# Reshaping a nanobody against a Bacteroidia zinc-binding protein

The target is a zinc-binding protein from Bacteroidia, possibly a single domain of it: MEAKLSGCDKKSVKVVFACSGTADVGELSDLVARKLQKKMKVQMKCLASVGAGVPEMIDSIRGAKILVIDGCSKDCGKLILCKNEISDFTHLRLTELGYTKGATLADAHNVDAVYEVASALL

The starting binder is a nanobody of 119 residues: QVQLQESGGGLVQAGGSLRLSCAASGSVDKINLYGWYRQAPGKLRELVAAIVRKDKIVYADSVKGRFTISRDNAKNTVYLQMNSLKAEDTAVYYCNAQVNVNGRNYQYWGQGTQVTVSS

Backbone model:
């Protein structure tokens, strides 16, 4: 599906979503997404707006390059996008990188390590 | 502790191929991420390709379709087959292994091997 743009290709828009749940791995996902927005030309967008089906939000991310960061195997971020018929995204689950729910520091060191993986995926 | 030994870098013409190798020794059974990063002059280090846990493979978008990571478990060695090389691929390539212990990520790095792609 092509989007009509006035001088900009929507495919050049980069978006990140984070699970941002209450668990430590959710906090880590949130902090990584915030670093991506701060250090790169990436927009961190509100996952809750997608989950609520807000039409403006859904329309704004169609055709964008999307990274979804989930903390654990519940994959809340991935599921939210899929339920809203957005399937073209890259998914990063932090527990697959060996971070354990309930036993993970959301500190600068771990944020930097995950940031390096996440930035390569955008 | 994990020790990493890289080999296979060099000079190659654009469009050419190289194969990098990285042998791991020490506490290799605890590795969560095993693969390759690269750093070009004046740029930040970036992930190129990695094997996560047993079987998930991650590639940077810039190398998908051109690079292939593979693993020989008997030798605890990962390989990076780099095809259709471009000038943009010029960098020092580092082997990297990551282990998570008590909530903290630990990274082990090889010495780096230079890959230079000439036009």
């Amino acid at each position: 599906m092509e989007a009509k743009l006035s001088g900009c290709d929507k495919k050049s828009v980069k978006v990140v979503f984070a699970c941002s749940g209450t668990a430590d791995v959710g906090e880590l996902s949130d902090l990584v997404a915030r670093k991506l927005q701060k250090k790169m030309k990436v927009q961190m967008k509100c996952l809750a707006s997608v989950g609520a089906g807000v039409p403006e939000m859904i329309d704004s991310i169609r055709g964008a390059k999307i990274l979804v960061i989930d903390g654990c195997s519940k994959d809340c971020g991935k599921l939210i996008l899929c339920k809203n018929e957005i399937s073209d995204f890259t998914h990063l689950r932090l527990t697959e990188l060996g971070y354990t729910k309930g036993a993970t520091l959301a500190d600068a060191h771990n944020v930097d390590a995950v940031y390096e993986v996440a930035s390569a995926l955008l | 502790q994990v020790q990493l030994q890289e080999s296979g870098g060099g000079l190659v013409q654009a469009g050419g191929s190289l194969r990098l190798s990285c042998a791991a020794s020490g506490s290799v059974d605890k590795i969560n991420l095993y693969g390759w990063y690269r750093q070009a002059p004046g740029k930040l280090r970036e992930l190129v390709a990695a094997i996560v846990r047993k079987d998930k493979i991650v590639y940077a978008d810039s190398v998908k379709g051109r690079f292939t990571i593979s693993r020989d478990n008997a030798k605890n060695t990962v390989y990076l087959q780099m095809n259709s090389l471009k000038a943009e691929d010029t960098a020092v390539y580092y082997c990297n292994a990551q282990v998570n212990v008590n909530g903290r990520n630990y990274q082990y790095w090889g010495q780096g091997t230079q890959v230079t792609v000439s036009s």

Numbering runs sequentially along each chain, without antibody conventions. All structures and binding effects here come from computational prediction, not laboratory measurement.

The nanobody's framework rests against a target helix carrying E116, V117, A120 and L121. Its CDR1 and CDR2 loops meet the target's T95 to G98, while CDR3 follows the target's surface from L97 to N110. Each design applies swaps to the incumbent, the best design so far.

## K56I, Y59W and N100P

What do K56I and Y59W in CDR2, with N100P in CDR3, do to predicted binding? They weaken it greatly.

In the incumbent, K56 forms a salt bridge with the target's E96, Y59 grazes its L121, and N100 hydrogen-bonds to its L97 backbone. Isoleucine removes the charge, tryptophan adds bulk and proline constrains the loop. No reliable pose emerges, and any of them could be responsible.

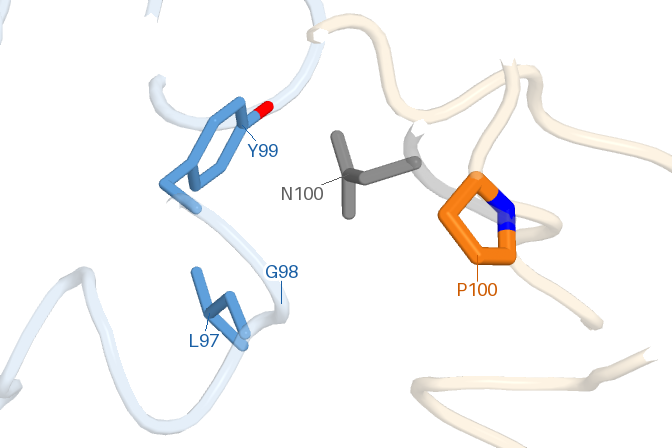
N100P beside target L97, G98 and Y99, with the old side chain gray, the new one orange and target residues blue. These views use one predicted model apiece and draw its polar contacts as dashes; the text follows the consensus of the predictions, so the two can differ.

## L33F

In the model, does L33F in CDR1 tighten or loosen the complex? It loosens it sharply.

L33 only brushes the target's L97 and V117, and with phenylalanine the binder's placement becomes uncertain. Such light contacts hardly explain the loss, though the leucine may help shape its own loop.

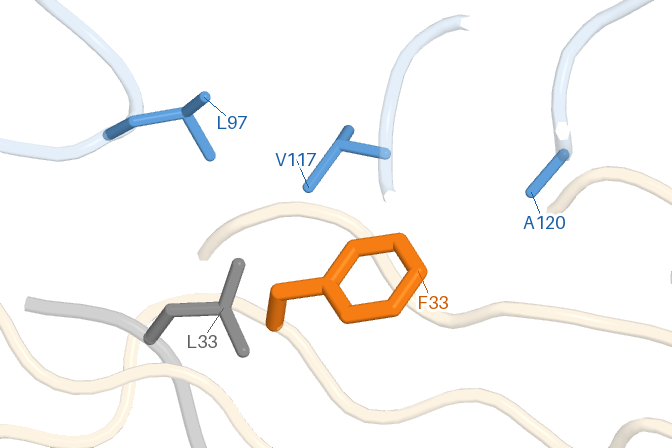
L33F near target L97, V117 and A120.

## R53Q, K56N and N100F

Would R53Q and K56N in CDR2, plus N100F, be worth keeping? No, predicted binding declines.

The swaps remove R53's arginine, which hydrogen-bonds to the target's T95 backbone, and the charge that pairs with target E96. They also put a ring where N100 meets target G98 and Y99. With no dependable pose, their effects cannot be separated.

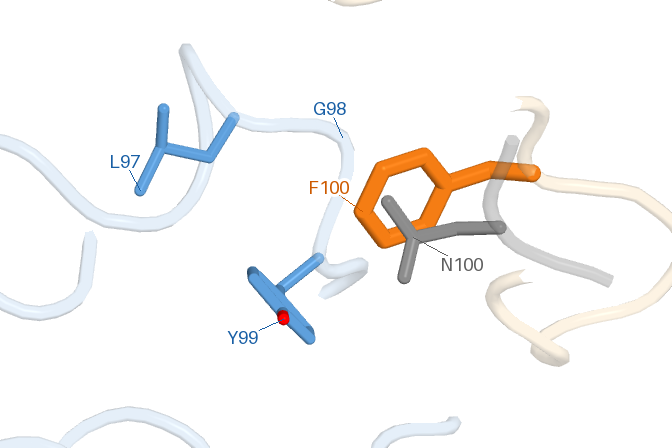
N100F laid onto the earlier design's pose, beside target L97, G98 and Y99.

## N105F

What does N105F in CDR3 do to predicted binding? It weakens it severely.

N105 lies against the target's Y99, while its backbone hydrogen-bonds to target H109 and N110. Phenylalanine might seem a natural partner for tyrosine, but the model finds no convincing arrangement. The ring may be too large for this spot.

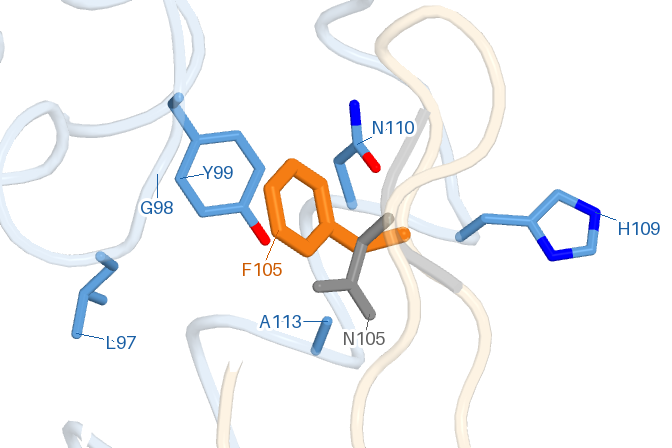
N105F among target Y99, H109, N110 and A113.

## N32E and L33V

Do the CDR1 swaps N32E and L33V tighten or loosen the modelled complex? They loosen it greatly.

N32 rests on the target's G98. Glutamate brings a charge to that glycine, which offers no countercharge, while valine shortens the neighboring leucine. Either could matter, and the resulting pose is too uncertain to interpret.

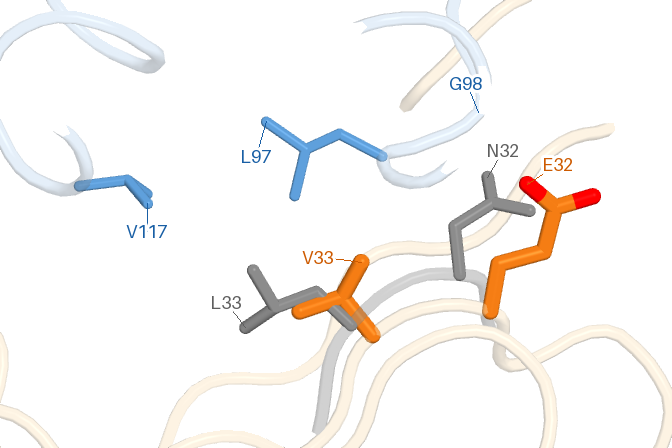
N32E and L33V laid onto the earlier design's pose, near target L97, G98 and V117.

## N32P, L33G and Y59A

Are N32P, L33G and Y59A worth adopting? No, the model expects binding to fall.

Proline beside glycine changes the shapes CDR1 can take near the target's L97 and G98, and alanine removes the ring that skims target L121. No trustworthy pose shows which change matters.

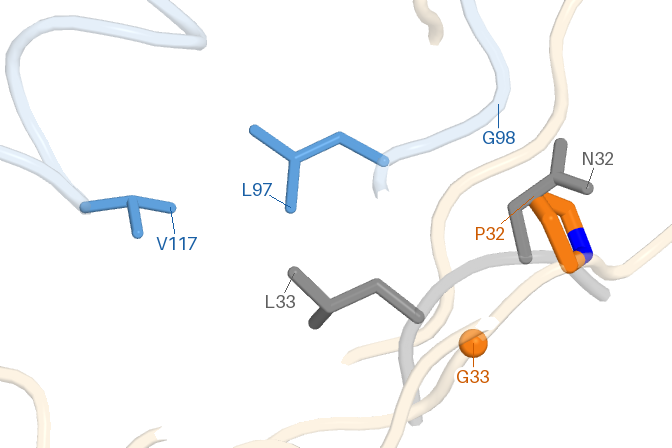
N32P and L33G near target L97, G98 and V117.

## R53Y and N105F

How does pairing R53Y with N105F affect predicted binding? It weakens it substantially.

Tyrosine replaces the arginine that reaches the target's T95 backbone, and phenylalanine again replaces the asparagine beside target Y99. The binder's position is unresolved. Since N105F fares badly alone, this says little about tyrosine at 53.

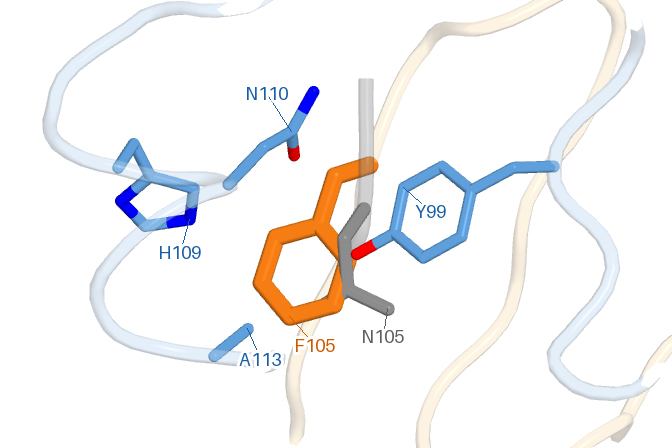
N105F beside target Y99, H109, N110 and A113.

## Y59H and N100S

In the model, do Y59H and N100S tighten or loosen the complex? They loosen it drastically.

Histidine puts a smaller, more polar ring near the target's L121. Serine can still hydrogen-bond, but offers less surface than asparagine to target G98 and Y99. Lost packing is plausible, though neither swap is isolated and no firm pose emerges.

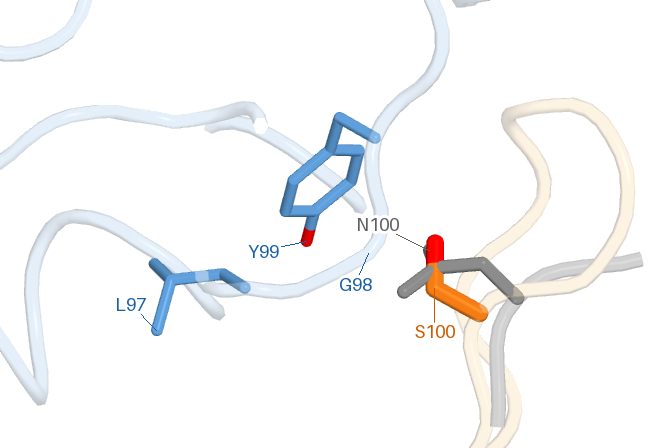
N100S beside target L97, G98 and Y99.

## V52T, R53Q and R104P

Would V52T and R53Q in CDR2, with R104P in CDR3, be worth keeping? No, predicted binding drops steeply.

Threonine adds a hydroxyl where V52 nestles against the target's E96 and L97, and glutamine shortens the reach toward target T95. Proline eliminates R104's salt bridge with target D107 and stiffens CDR3. The model cannot place this binder reliably, so the cause stays open.

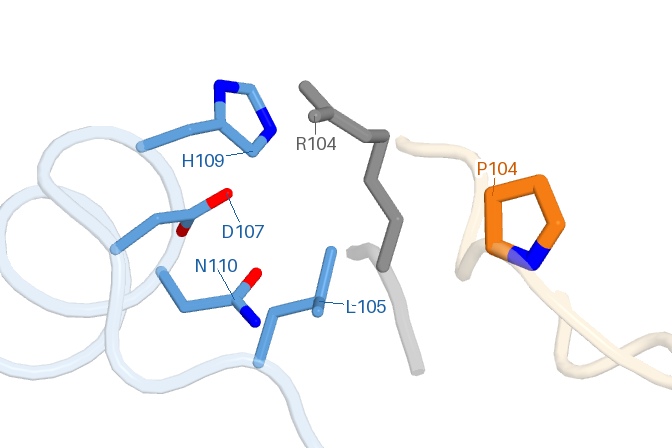
R104P laid onto the earlier design's pose, near target L105, D107, H109 and N110.

## R104K

What does R104K do to predicted binding? Nothing notable; it holds about steady.

Lysine keeps the positive charge but gives up the salt bridge to the target's D107, leaning on its L105 instead. The binder's R53 gains contact with target E96, and its N105 a hydrogen bond to target Y99. The bridge therefore seems replaceable. The starting design remains the incumbent.

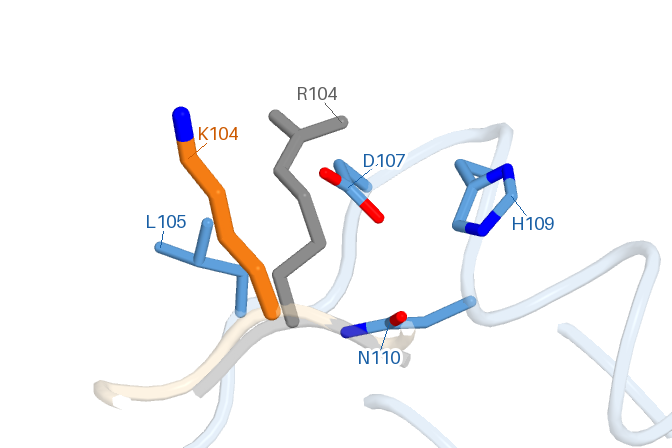
R104K among target L105, D107, H109 and N110.

## N100I

Does N100I tighten or loosen the modelled complex? It tightens it, and this design becomes the incumbent.

Isoleucine loses asparagine's hydrogen bond to the target's L97 backbone but still packs against its G98 and Y99. The binder's N32 takes over that bond, trading away its contact with G98, which binder R53 now touches. Binder N105 gains a hydrogen bond to Y99, while binder V52 and G103 lose their links to target E96 and A103, respectively.

A branched hydrocarbon probably suits the flat glycine and tyrosine surface. Proline, phenylalanine and serine appeared only alongside other swaps, so they offer no clean comparison.

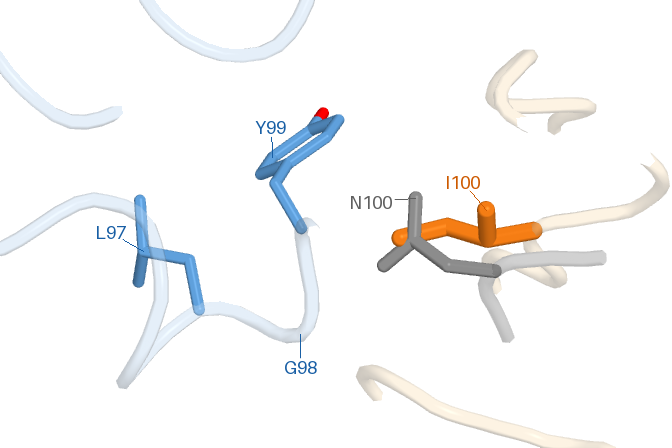
N100I beside target L97, G98 and Y99.

## N32T, N102G and N105V

Should N32T, N102G and N105V be adopted? Yes, predicted binding improves, and all three join N100I in the incumbent.

Valine surrenders N105's hydrogen bond to the target's Y99. It retains packing on target Y99 and A113 and the backbone bond to N110, and adds packing on H109 and N110. T32 only skims target L97 and G98, losing the backbone bond, while CDR3's G102 grazes target L105 as asparagine did. Valine's compact fit is a plausible explanation, but the credit belongs to the trio.

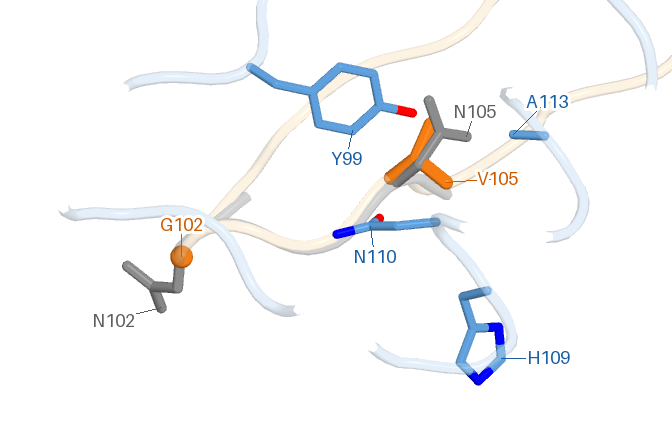
N105V and N102G, with target Y99, H109, N110 and A113.

## R104F and V105T

What do R104F and V105T do to predicted binding? They weaken it greatly.

In the incumbent, R104 lies along the target's L105 and H109 and pairs with its D107. Phenylalanine replaces that flexible, charged chain with a rigid ring. Threonine keeps valine's shape but brings a hydroxyl into the patch around target Y99. No credible pose remains to distinguish the two.

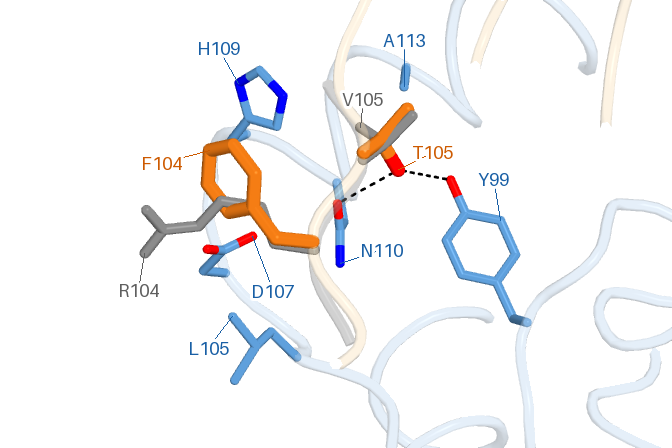
R104F and V105T among target Y99, L105, D107, H109 and N110.

## K56M, G102S and G103S

In the model, do K56M, G102S and G103S tighten or loosen the complex? They loosen it sharply.

Methionine cannot form K56's salt bridge with the target's E96. The serines add side chains at CDR3's tip, where G103's backbone hydrogen-bonds to target L105 and N110. That turn may need glycine's freedom, but the pose is uncertain and the lost charge could equally matter.

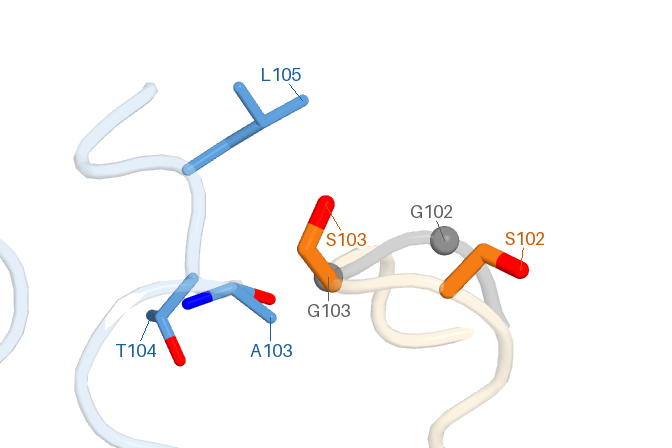
G102S and G103S near target A103, T104 and L105.

## R53L and D55G

Are the CDR2 swaps R53L and D55G worth keeping? Yes, binding is predicted to improve, and both enter the incumbent.

R53 hydrogen-bonds to the target's T95 backbone and touches its L97 and G98. Leucine instead packs on target E96 and G98 and forms a backbone-to-backbone bond with E96. Binder T32 now bonds to the L97 backbone and rests on G98, and binder V52 regains E96, although V105 leaves target A113.

Position 55 makes no lasting contact before or after. Glycine there may ease the turn while leucine settles closer, but neither swap is tested alone.

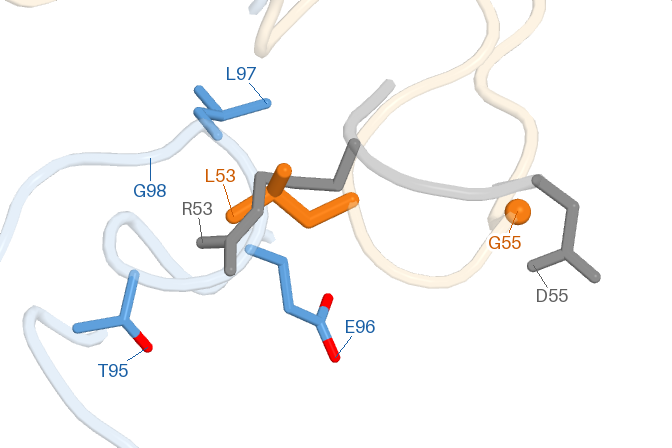
R53L and D55G near target T95, E96, L97 and G98.

## V105H

What does V105H do to predicted binding? It weakens it severely, so the incumbent stands.

Histidine's backbone bonds to both H109 and N110 of the target, and the residue packs on H109 and A113, but valine's packing on Y99 and N110 disappears. Binder R104 loses its bridge to target D107, and L53 leaves target G98. Binder K56 moves away from the like-charged target R93 and bonds to the target's H91 backbone, evidently without compensating. As with phenylalanine, a ring at 105 may be too bulky.

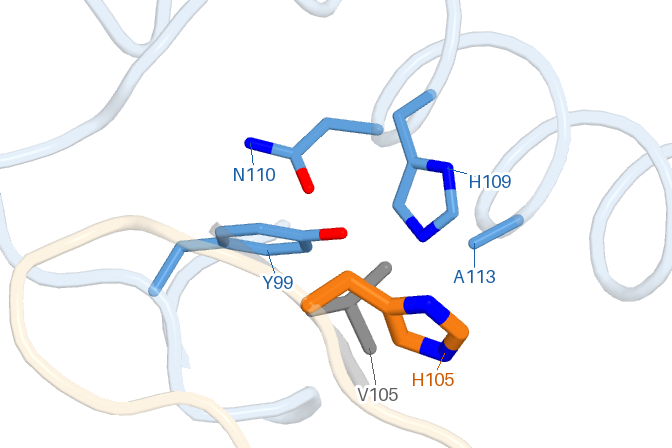
V105H among target Y99, H109, N110 and A113.

## What this target wants

The best design carries N32T, R53L, D55G, N100I, N102G and N105V. It has a confidently modelled interface and is predicted to bind far better than the start.

Its sequence is: QVQLQESGGGLVQAGGSLRLSCAASGSVDKITLYGWYRQAPGKLRELVAAIVLKGKIVYADSVKGRFTISRDNAKNTVYLQMNSLKAEDTAVYYCNAQVIVGGRVYQYWGQGTQVTVSS

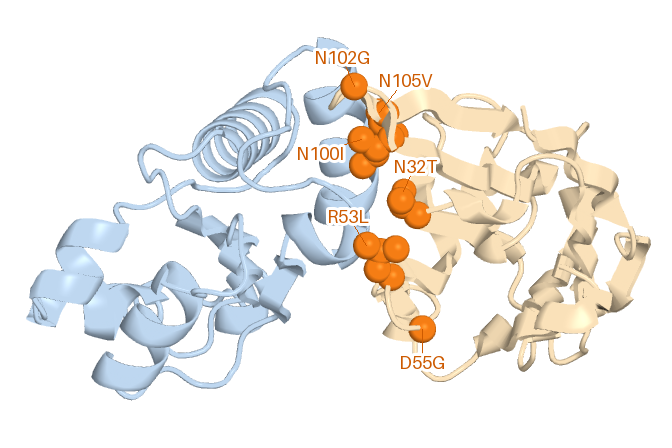
The final complex, with the target pale blue, the binder pale orange and side chains that differ from the start as orange spheres.

The predictions favor aliphatic side chains around the target's E96 to Y99: the binder's V52, L53, I100 and V105, with T32 bonding to the backbone there. Only I100's benefit is isolated. The favored design also has glycines at 55, 102 and 103, the last bonding through its backbone. It retains K56 for target E96 and a long, positive side chain at 104, where lysine matched arginine in the starting design.

The framework contacts persist but go untested. Binder Y37, L47 and A60, helped by CDR2's V58, cover the target helix, while binder R45 and D61 pair with target E116 and K65.

The predictions most clearly discourage rings at 105 and phenylalanine at 33. Prolines in the loops, changes to Y59 and removal of the charge at 56 or 104 also accompany predicted losses, though only in combination with other swaps.